# Side-chain changes in a minibinder for a plasmid stabilization protein

The target is a bacterial plasmid stabilization system protein, or possibly one domain of it.

Target sequence: MIFSFHPEAKEEFDKAIEYYENIAPGLGYDFALEVHSAIKRSIEHPNAWAVLYEDVRRSLVRRFPYGVLYSKEPAEIFILAVMNLHRNPGYWKKRK

Starting binder: MEEELKGLTEEEKKLVKRLVKKFSKNFPKDSQAVYDGMSDSGDFLRKSGLAPDVITAFKEVFWKKIRKAFSKVVEKLWKELKKKHKKNQ

The two are predicted to dock like this:
């Protein structure tokens, strides 16, 4: 099973990691690990979460106010966003 | 790296450097390699019994490698998708 990031989702991931590392040493690592765990759950259980829009689903990131927005493709999980849940919930729709 | 290891003994510094190398050895081969390295490091730290200062130092160093590795994997994948898109047009 593989996954891939939309470039803008990767940017969100990187910025969030840096944000949390600036708050406390090692917190960026914790965030990255929790995002990874959310992706793993999406790979193992791709249909476990409700569809939000078209074929896009959201897996929640533990400990952090983030969600991993993904679509299930035939051979991969495609990550559309690493979304701060305080943002407007529709900004990522153009990435489809 | 030197700043993140400040305050550790020389033995602890050697250990952190060895662990970072171990869990990043396949970076940045592909998304799965980075995913496996992160998962394995988390599992190791949970079971390790290492001192909190050593664990924190490892985390500070390792997240920079994670960011760099993911950046390279995403860049490579995006180039491949662009080539496939042009070819199919």
């Amino acid at each position: 099973m593989i996954f891939s990031f939309h470039p803008e989702a990767k940017e969100e991931f990187d910025k969030a990691i840096e944000y949390y590392e600036n708050i406390a040493p090692g917190l960026g690592y914790d965030f990255a690990l929790e995002v990874h765990s959310a992706i793993k759950r999406s790979i193992e259980h791709p249909n476990a979460w409700a569809v939000l829009y078209e074929d896009v689903r959201r897996s929640l990131v533990r400990r952090f106010p983030y969600g991993v927005l993904y679509s299930k493709e035939p051979a991969e999980i495609f990550i559309l966003a690493v979304m701060n849940l305080h943002r407007n919930p529709g900004y990522w729709k153009k990435r489809k | 790296m030197e700043e993140e290891l400040k305050g550790l003994t020389e033995e602890e510094k050697k250990l952190v450097k060895r662990l970072v190398k171990k869990f990043s050895k396949n970076f940045p081969k592909d998304s799965q390699a980075v995913y496996d390295g992160m998962s394995d490091s988390g599992d190791f730290l949970r079971k390790s019994g290492l001192a909190p200062d050593v664990i924190t130092a490892f985390k500070e160093v390792f997240w920079k490698k994670i960011r760099k590795a993911f950046s390279k994997v995403v860049e490579k994948l995006w180039k491949e998708l662009k080539k496939k898109h042009k070819k199919n047009q």

Every structure and binding outcome here is a computed prediction, with nothing measured.

## R to E at position 67

The binder's R67, in helix 3, rests against the target's I17. What does reversing its charge do?

Prediction: The change is expected to hurt. No reliable binding arrangement emerges, perhaps because the target's nearby D14 and E18 repel glutamate.

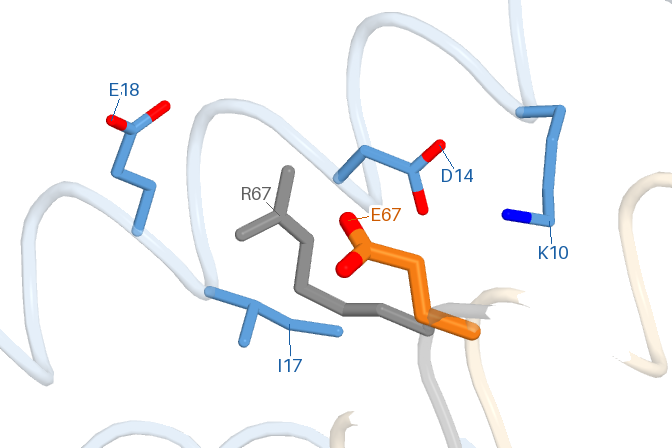
R to E at position 67, old side chain gray and new orange, with target K10, D14, I17 and E18 in blue. Only one of the repeated predictions is pictured each time, with dashes for its possible hydrogen bonds; the text goes by what most predictions agree on, which may be fewer bonds.

## K to V at position 59, W to N at position 63

In helix 3, K59 touches target G26 and Y29 and forms a salt bridge with D30. W63 covers target I17, E21 and Y29, hydrogen-bonding to E21. How do shorter side chains compare?

Prediction: Together they are expected to hurt greatly, leaving the binder's placement uncertain. Losing either the charge pair or the aromatic surface could be responsible.

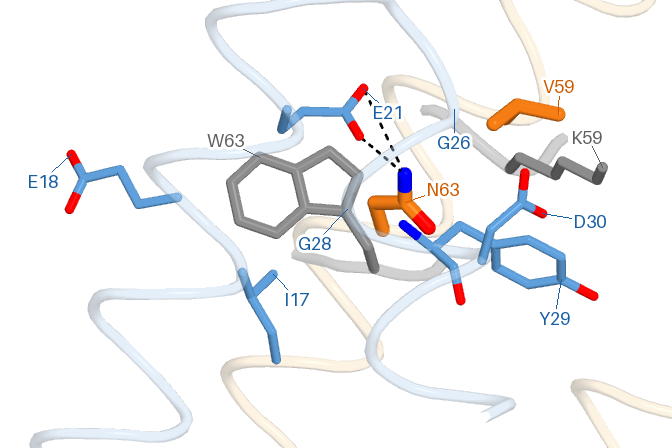
K to V at position 59 and W to N at position 63, near target I17, E21, Y29 and D30.

## K to Q at position 59

What if only K59 changes, putting neutral glutamine beside target G26, Y29 and D30?

Prediction: This alone is expected to hurt badly. The model finds no dependable placement, suggesting that polarity cannot replace a positive charge opposite D30.

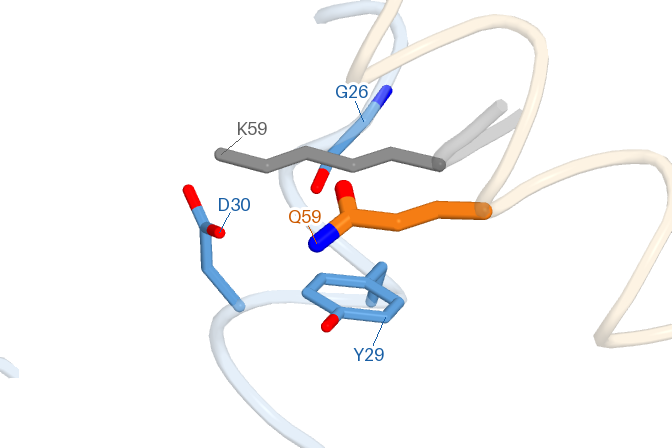
K to Q at position 59, overlaid on the earlier design's pose, with target G26, Y29 and D30.

## L to R at position 81

L81, late in helix 3, has no consistent target contact. Does arginine there matter?

Prediction: It is expected to help greatly, and this candidate replaces the start as the running best. R81 forms salt bridges with target E73 and E76 and leans on F78. Its long, positively tipped side chain probably suits this acidic and aromatic patch of strands.

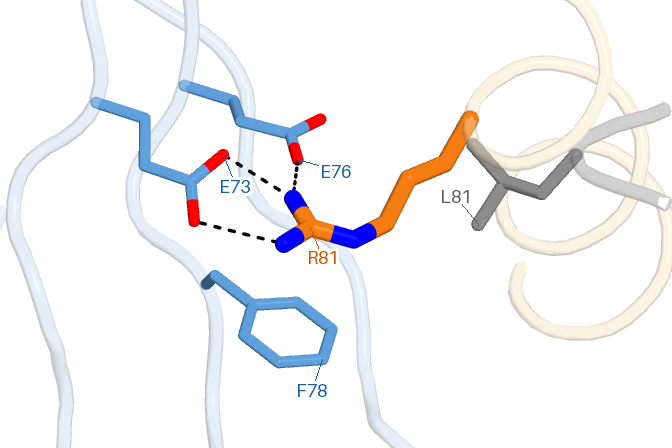
L to R at position 81, with target E73, E76 and F78.

## F to L at position 70

F70, in helix 3, sits among target F3, F5, K10, F13 and H36. How does leucine fare?

Prediction: Leucine is expected to help and joins the running best. It keeps these contacts except H36, while binder S31 and R67 gain hydrogen bonds to target F3 and K10. A nonpolar side chain apparently serves here without a ring.

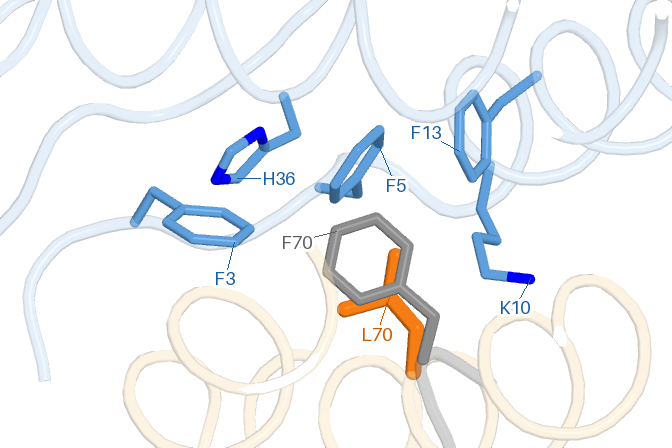
F to L at position 70, among target F3, F5, K10, F13 and H36.

## K to L at position 59

Binder K59 lies along target G26 and Y29 while pairing with D30. What happens with a purely nonpolar replacement?

Prediction: Expect it to hurt severely. No trustworthy complex results, which again points to a need for the charge.

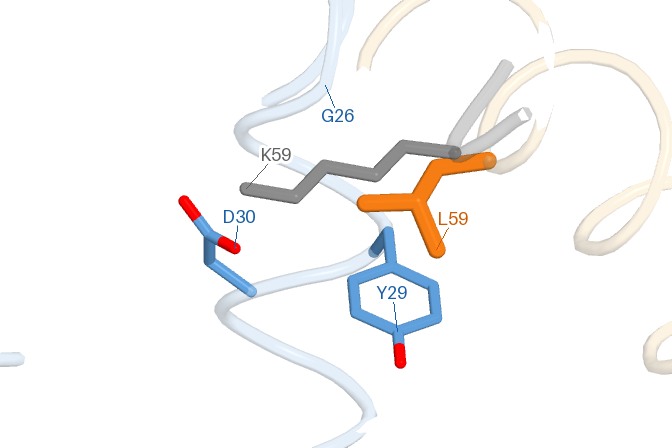
K to L at position 59, overlaid on the earlier design's pose, with target G26, Y29 and D30.

## S to Y at position 41

S41, in helix 2, hydrogen-bonds to target Y29. What comes of carrying the hydroxyl on a ring?

Prediction: Tyrosine is expected to hurt greatly. It only grazes Y29, and binder G42 and L45 lose their hold on that residue. The bulk likely disrupts a close fit.

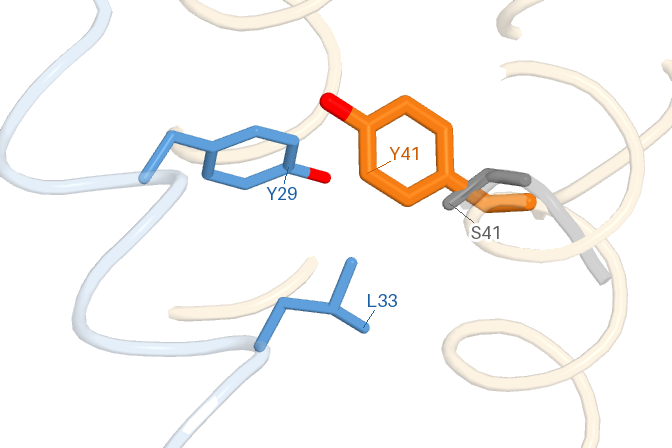
S to Y at position 41, beside target Y29 and L33.

## L to K at position 77

L77, in helix 3, touches target S4. What does a positive charge do here?

Prediction: Little difference is expected, so leucine stays. K77 keeps S4 and forms a salt bridge with target E76, but binder M38 and L70 lose some packing, possibly cancelling the benefit.

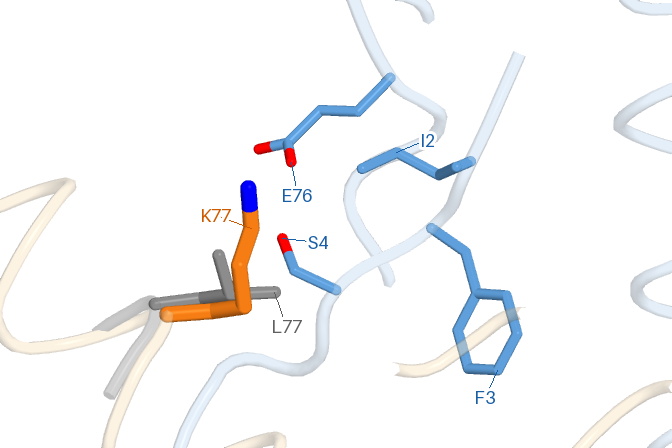
L to K at position 77, near target F3, S4 and E76.

## P to D at position 28

P28 lies in a binder loop with no lasting target contact. Does aspartate alter anything?

Prediction: It is expected to hurt, although it too stays off the target. Binder S31, Y35 and M38 lose some packing, so the rigid proline may help position helix 2.

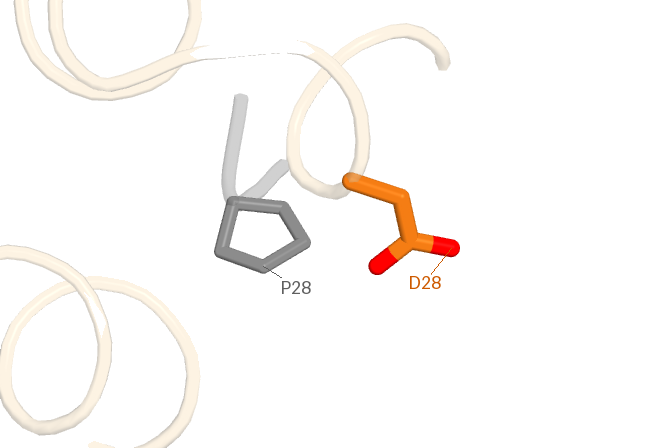
P to D at position 28, with no target residue close enough to draw.

## L to D at position 70

Binder L70 meets target F3, F5, F13 and the positive K10. How does an acid fit?

Prediction: This candidate is expected to hurt binding substantially. D70 forms a salt bridge with K10 but abandons the phenylalanines, whose nonpolar surface seems to matter more.

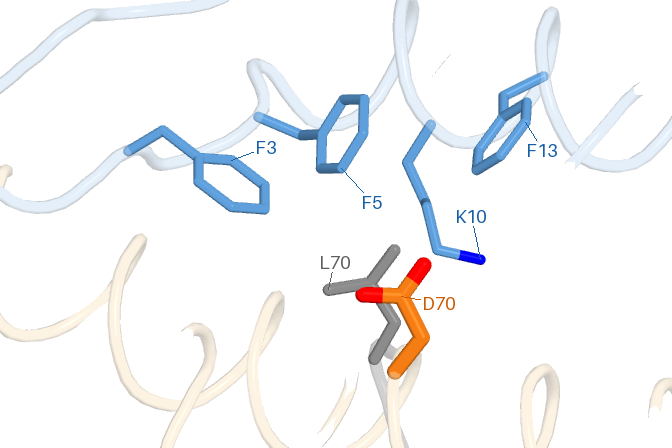
L to D at position 70, among target F3, F5, K10 and F13.

## E to R at position 60, L to F at position 70

E60, in helix 3, touches target P25 and sits near the like-charged E21. Binder L70 contacts target F3, F5, K10 and F13. What follows from changing both?

Prediction: The pair is expected to hurt. R60 keeps P25 and ends the like-charge encounter, F70 trades target F5 for H36, and binder S31 and R67 lose hydrogen bonds. Leucine's earlier advantage makes F70 a plausible cause, while R60's own effect is unknown.

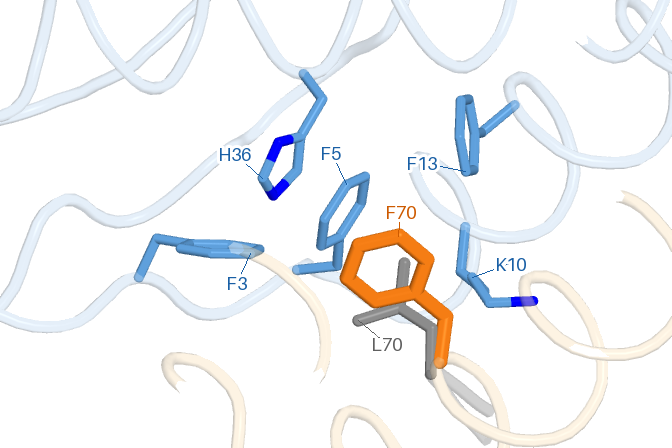
L to F at position 70, with target F3, F5, K10, F13 and H36.

## M to Y at position 38

M38, in helix 2, nestles against target Y29, A32, L33 and H36. How does tyrosine compare?

Prediction: It is expected to hurt greatly. Y38 keeps those neighbors and adds hydrogen bonds to the backbone of Y29 and L33, so the contacts do not explain the result. Flexible methionine may simply fit better.

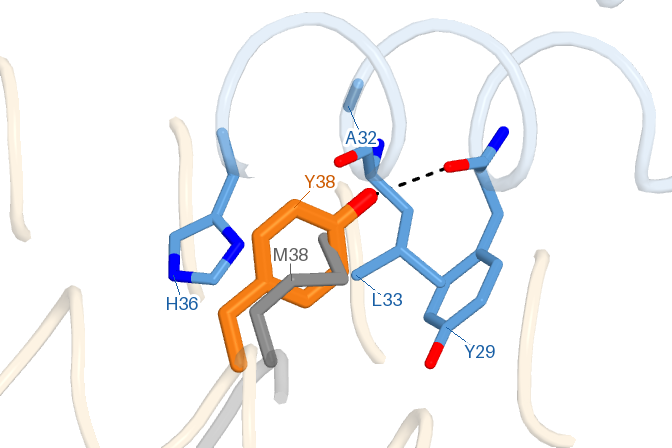
M to Y at position 38, against target Y29, A32, L33 and H36.

## W to L at position 63

In the running best, W63 spans target I17, E18, E21 and Y29. What does a smaller nonpolar residue do?

Prediction: The change is expected to help and is carried forward. L63 touches target I17, G28 and Y29, while binder R67 gains packing against I17 and E18. Removing the large ring may give that arginine room to settle.

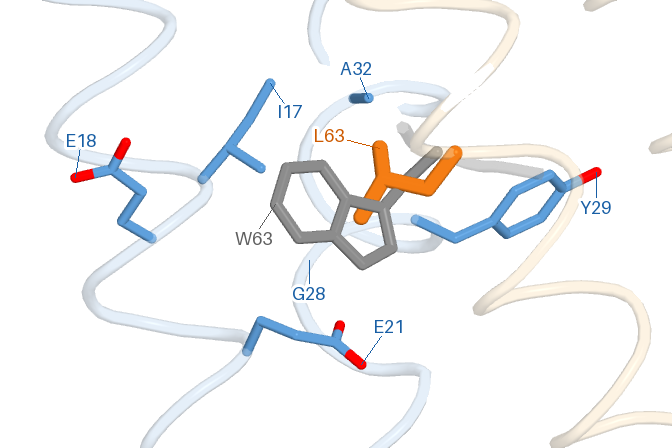
W to L at position 63, near target I17, E18, E21, G28 and Y29.

## L to F at position 70, L to D at position 77

Binder L70 still meets target F3, F5, K10 and F13, and binder L77 meets target S4. How do a ring and an acid fare together?

Prediction: They are expected to help, and both enter the running best. Each keeps its predecessor's contacts, while binder M38 and L63 gain packing. A subtle shift in fit may explain this, but neither change can take sole credit.

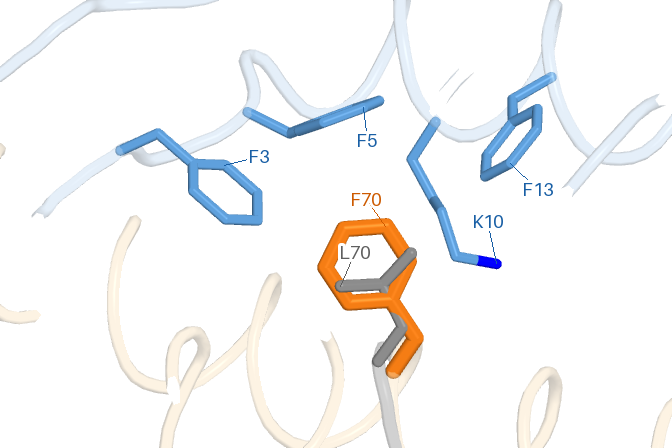
L to F at position 70, with target F3, F5, K10 and F13.

## F to V at position 62, R to L at position 81

In helix 3, F62 presses on target Y29, and R81 engages target E73, E76 and F78. What about branched nonpolar residues at both sites?

Prediction: Expect them to hurt sharply. V62 still reaches Y29 and L81 reaches F78, but the salt bridges disappear. That loss probably matters, given arginine's earlier effect, though valine may contribute.

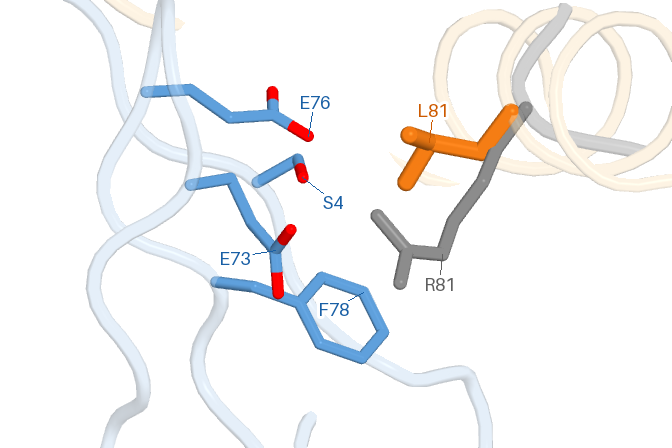
R to L at position 81, near target S4, E73, E76 and F78.

## D to Q at position 77

Binder D77 rests on target S4. What does a longer, neutral side chain bring?

Prediction: Glutamine is expected to hurt. It keeps S4 and hydrogen-bonds to the backbone of target F3, but binder S31 loses its own bond there and Y35 loses contact with F3. The new bond may displace more useful interactions.

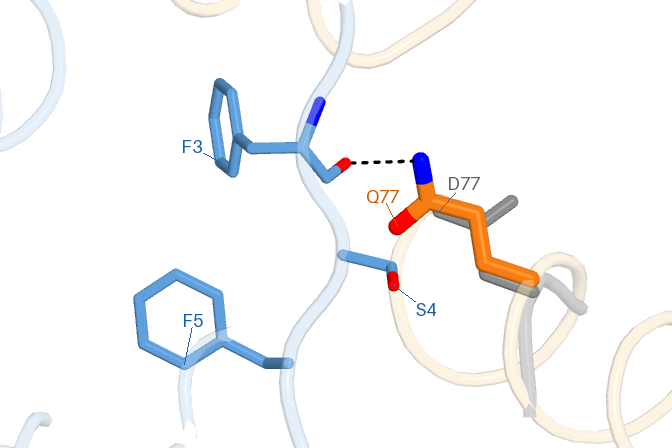
D to Q at position 77, beside target F3, S4 and F5.

## E to A at position 60, I to Y at position 66

Binder E60 touches target P25 near E21, while I66, also in helix 3, has no stable target contact. What if one shrinks and the other grows?

Prediction: Binding is expected to stay about level, and neither change is kept. A60 just brushes E21. Y66 reaches target F13, A32 and H36, hydrogen-bonding to H36, but losses at binder S31 and M38 may offset this.

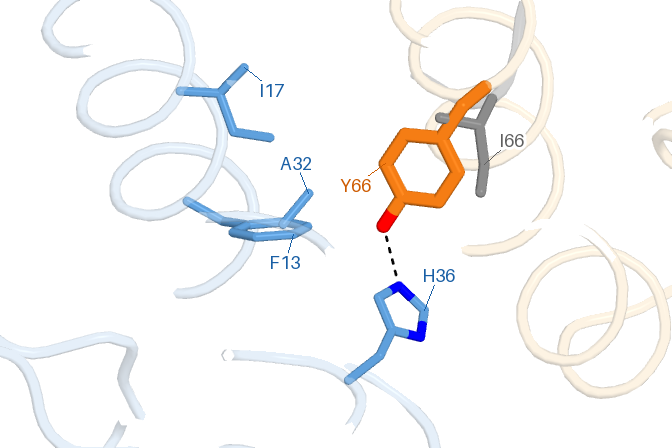
I to Y at position 66, with target F13, I17, A32 and H36.

## S to Q at position 31

S31, in helix 2, touches target F3 and hydrogen-bonds to its backbone. Does side-chain length matter here?

Prediction: The longer residue is expected to hurt, so serine stays. Q31 preserves both interactions, leaving no clear explanation in the contacts.

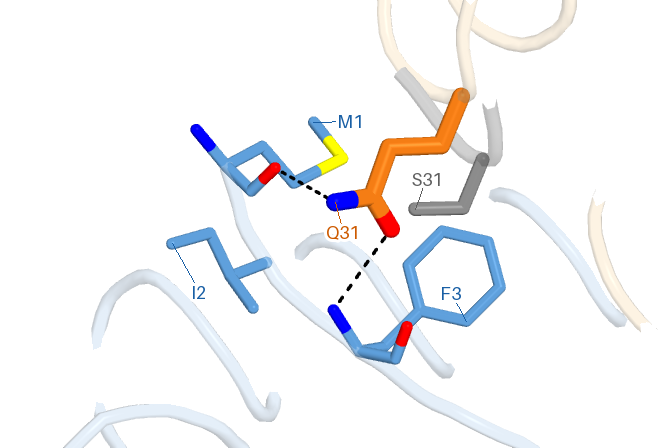
S to Q at position 31, near target M1, I2 and F3.

## The overall best design

The best candidate carries W to L at position 63, L to D at position 77 and L to R at position 81, with position 70 back to F. It is predicted to bind far better than the start, through a confidently modeled interface.

Final binder: MEEELKGLTEEEKKLVKRLVKKFSKNFPKDSQAVYDGMSDSGDFLRKSGLAPDVITAFKEVFLKKIRKAFSKVVEKDWKERKKKHKKNQ

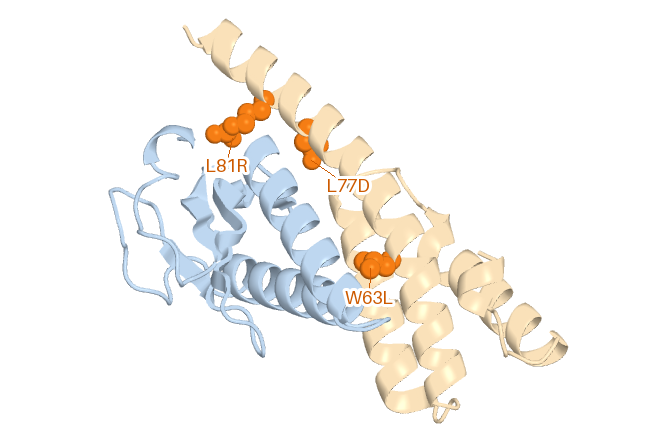
The final complex, target pale blue and binder pale orange, with side chains that differ from the start as orange spheres.

## What this target wants from a binder

The predictions favor long, positive side chains along helix 3, facing the target's acids: K59 opposite D30, R67 opposite D14 and E18, and R81 opposite E73 and E76. Between them, they favor nonpolar packing, with leucine at binder position 63 and leucine or phenylalanine at 70, depending on the surrounding changes.

In helix 2, small serines at 31 and 41 are preferred for hydrogen bonds to target F3 and Y29, along with methionine at 38 and proline at 28 in the preceding loop. At binder position 77, aspartate is favored over glutamine.

The predictions argue against removing those positive charges, placing an acid among the target's phenylalanines, or putting bulky tyrosine at binder positions 38 or 41. An added salt bridge or hydrogen bond does not by itself improve predicted binding, especially when existing packing is lost.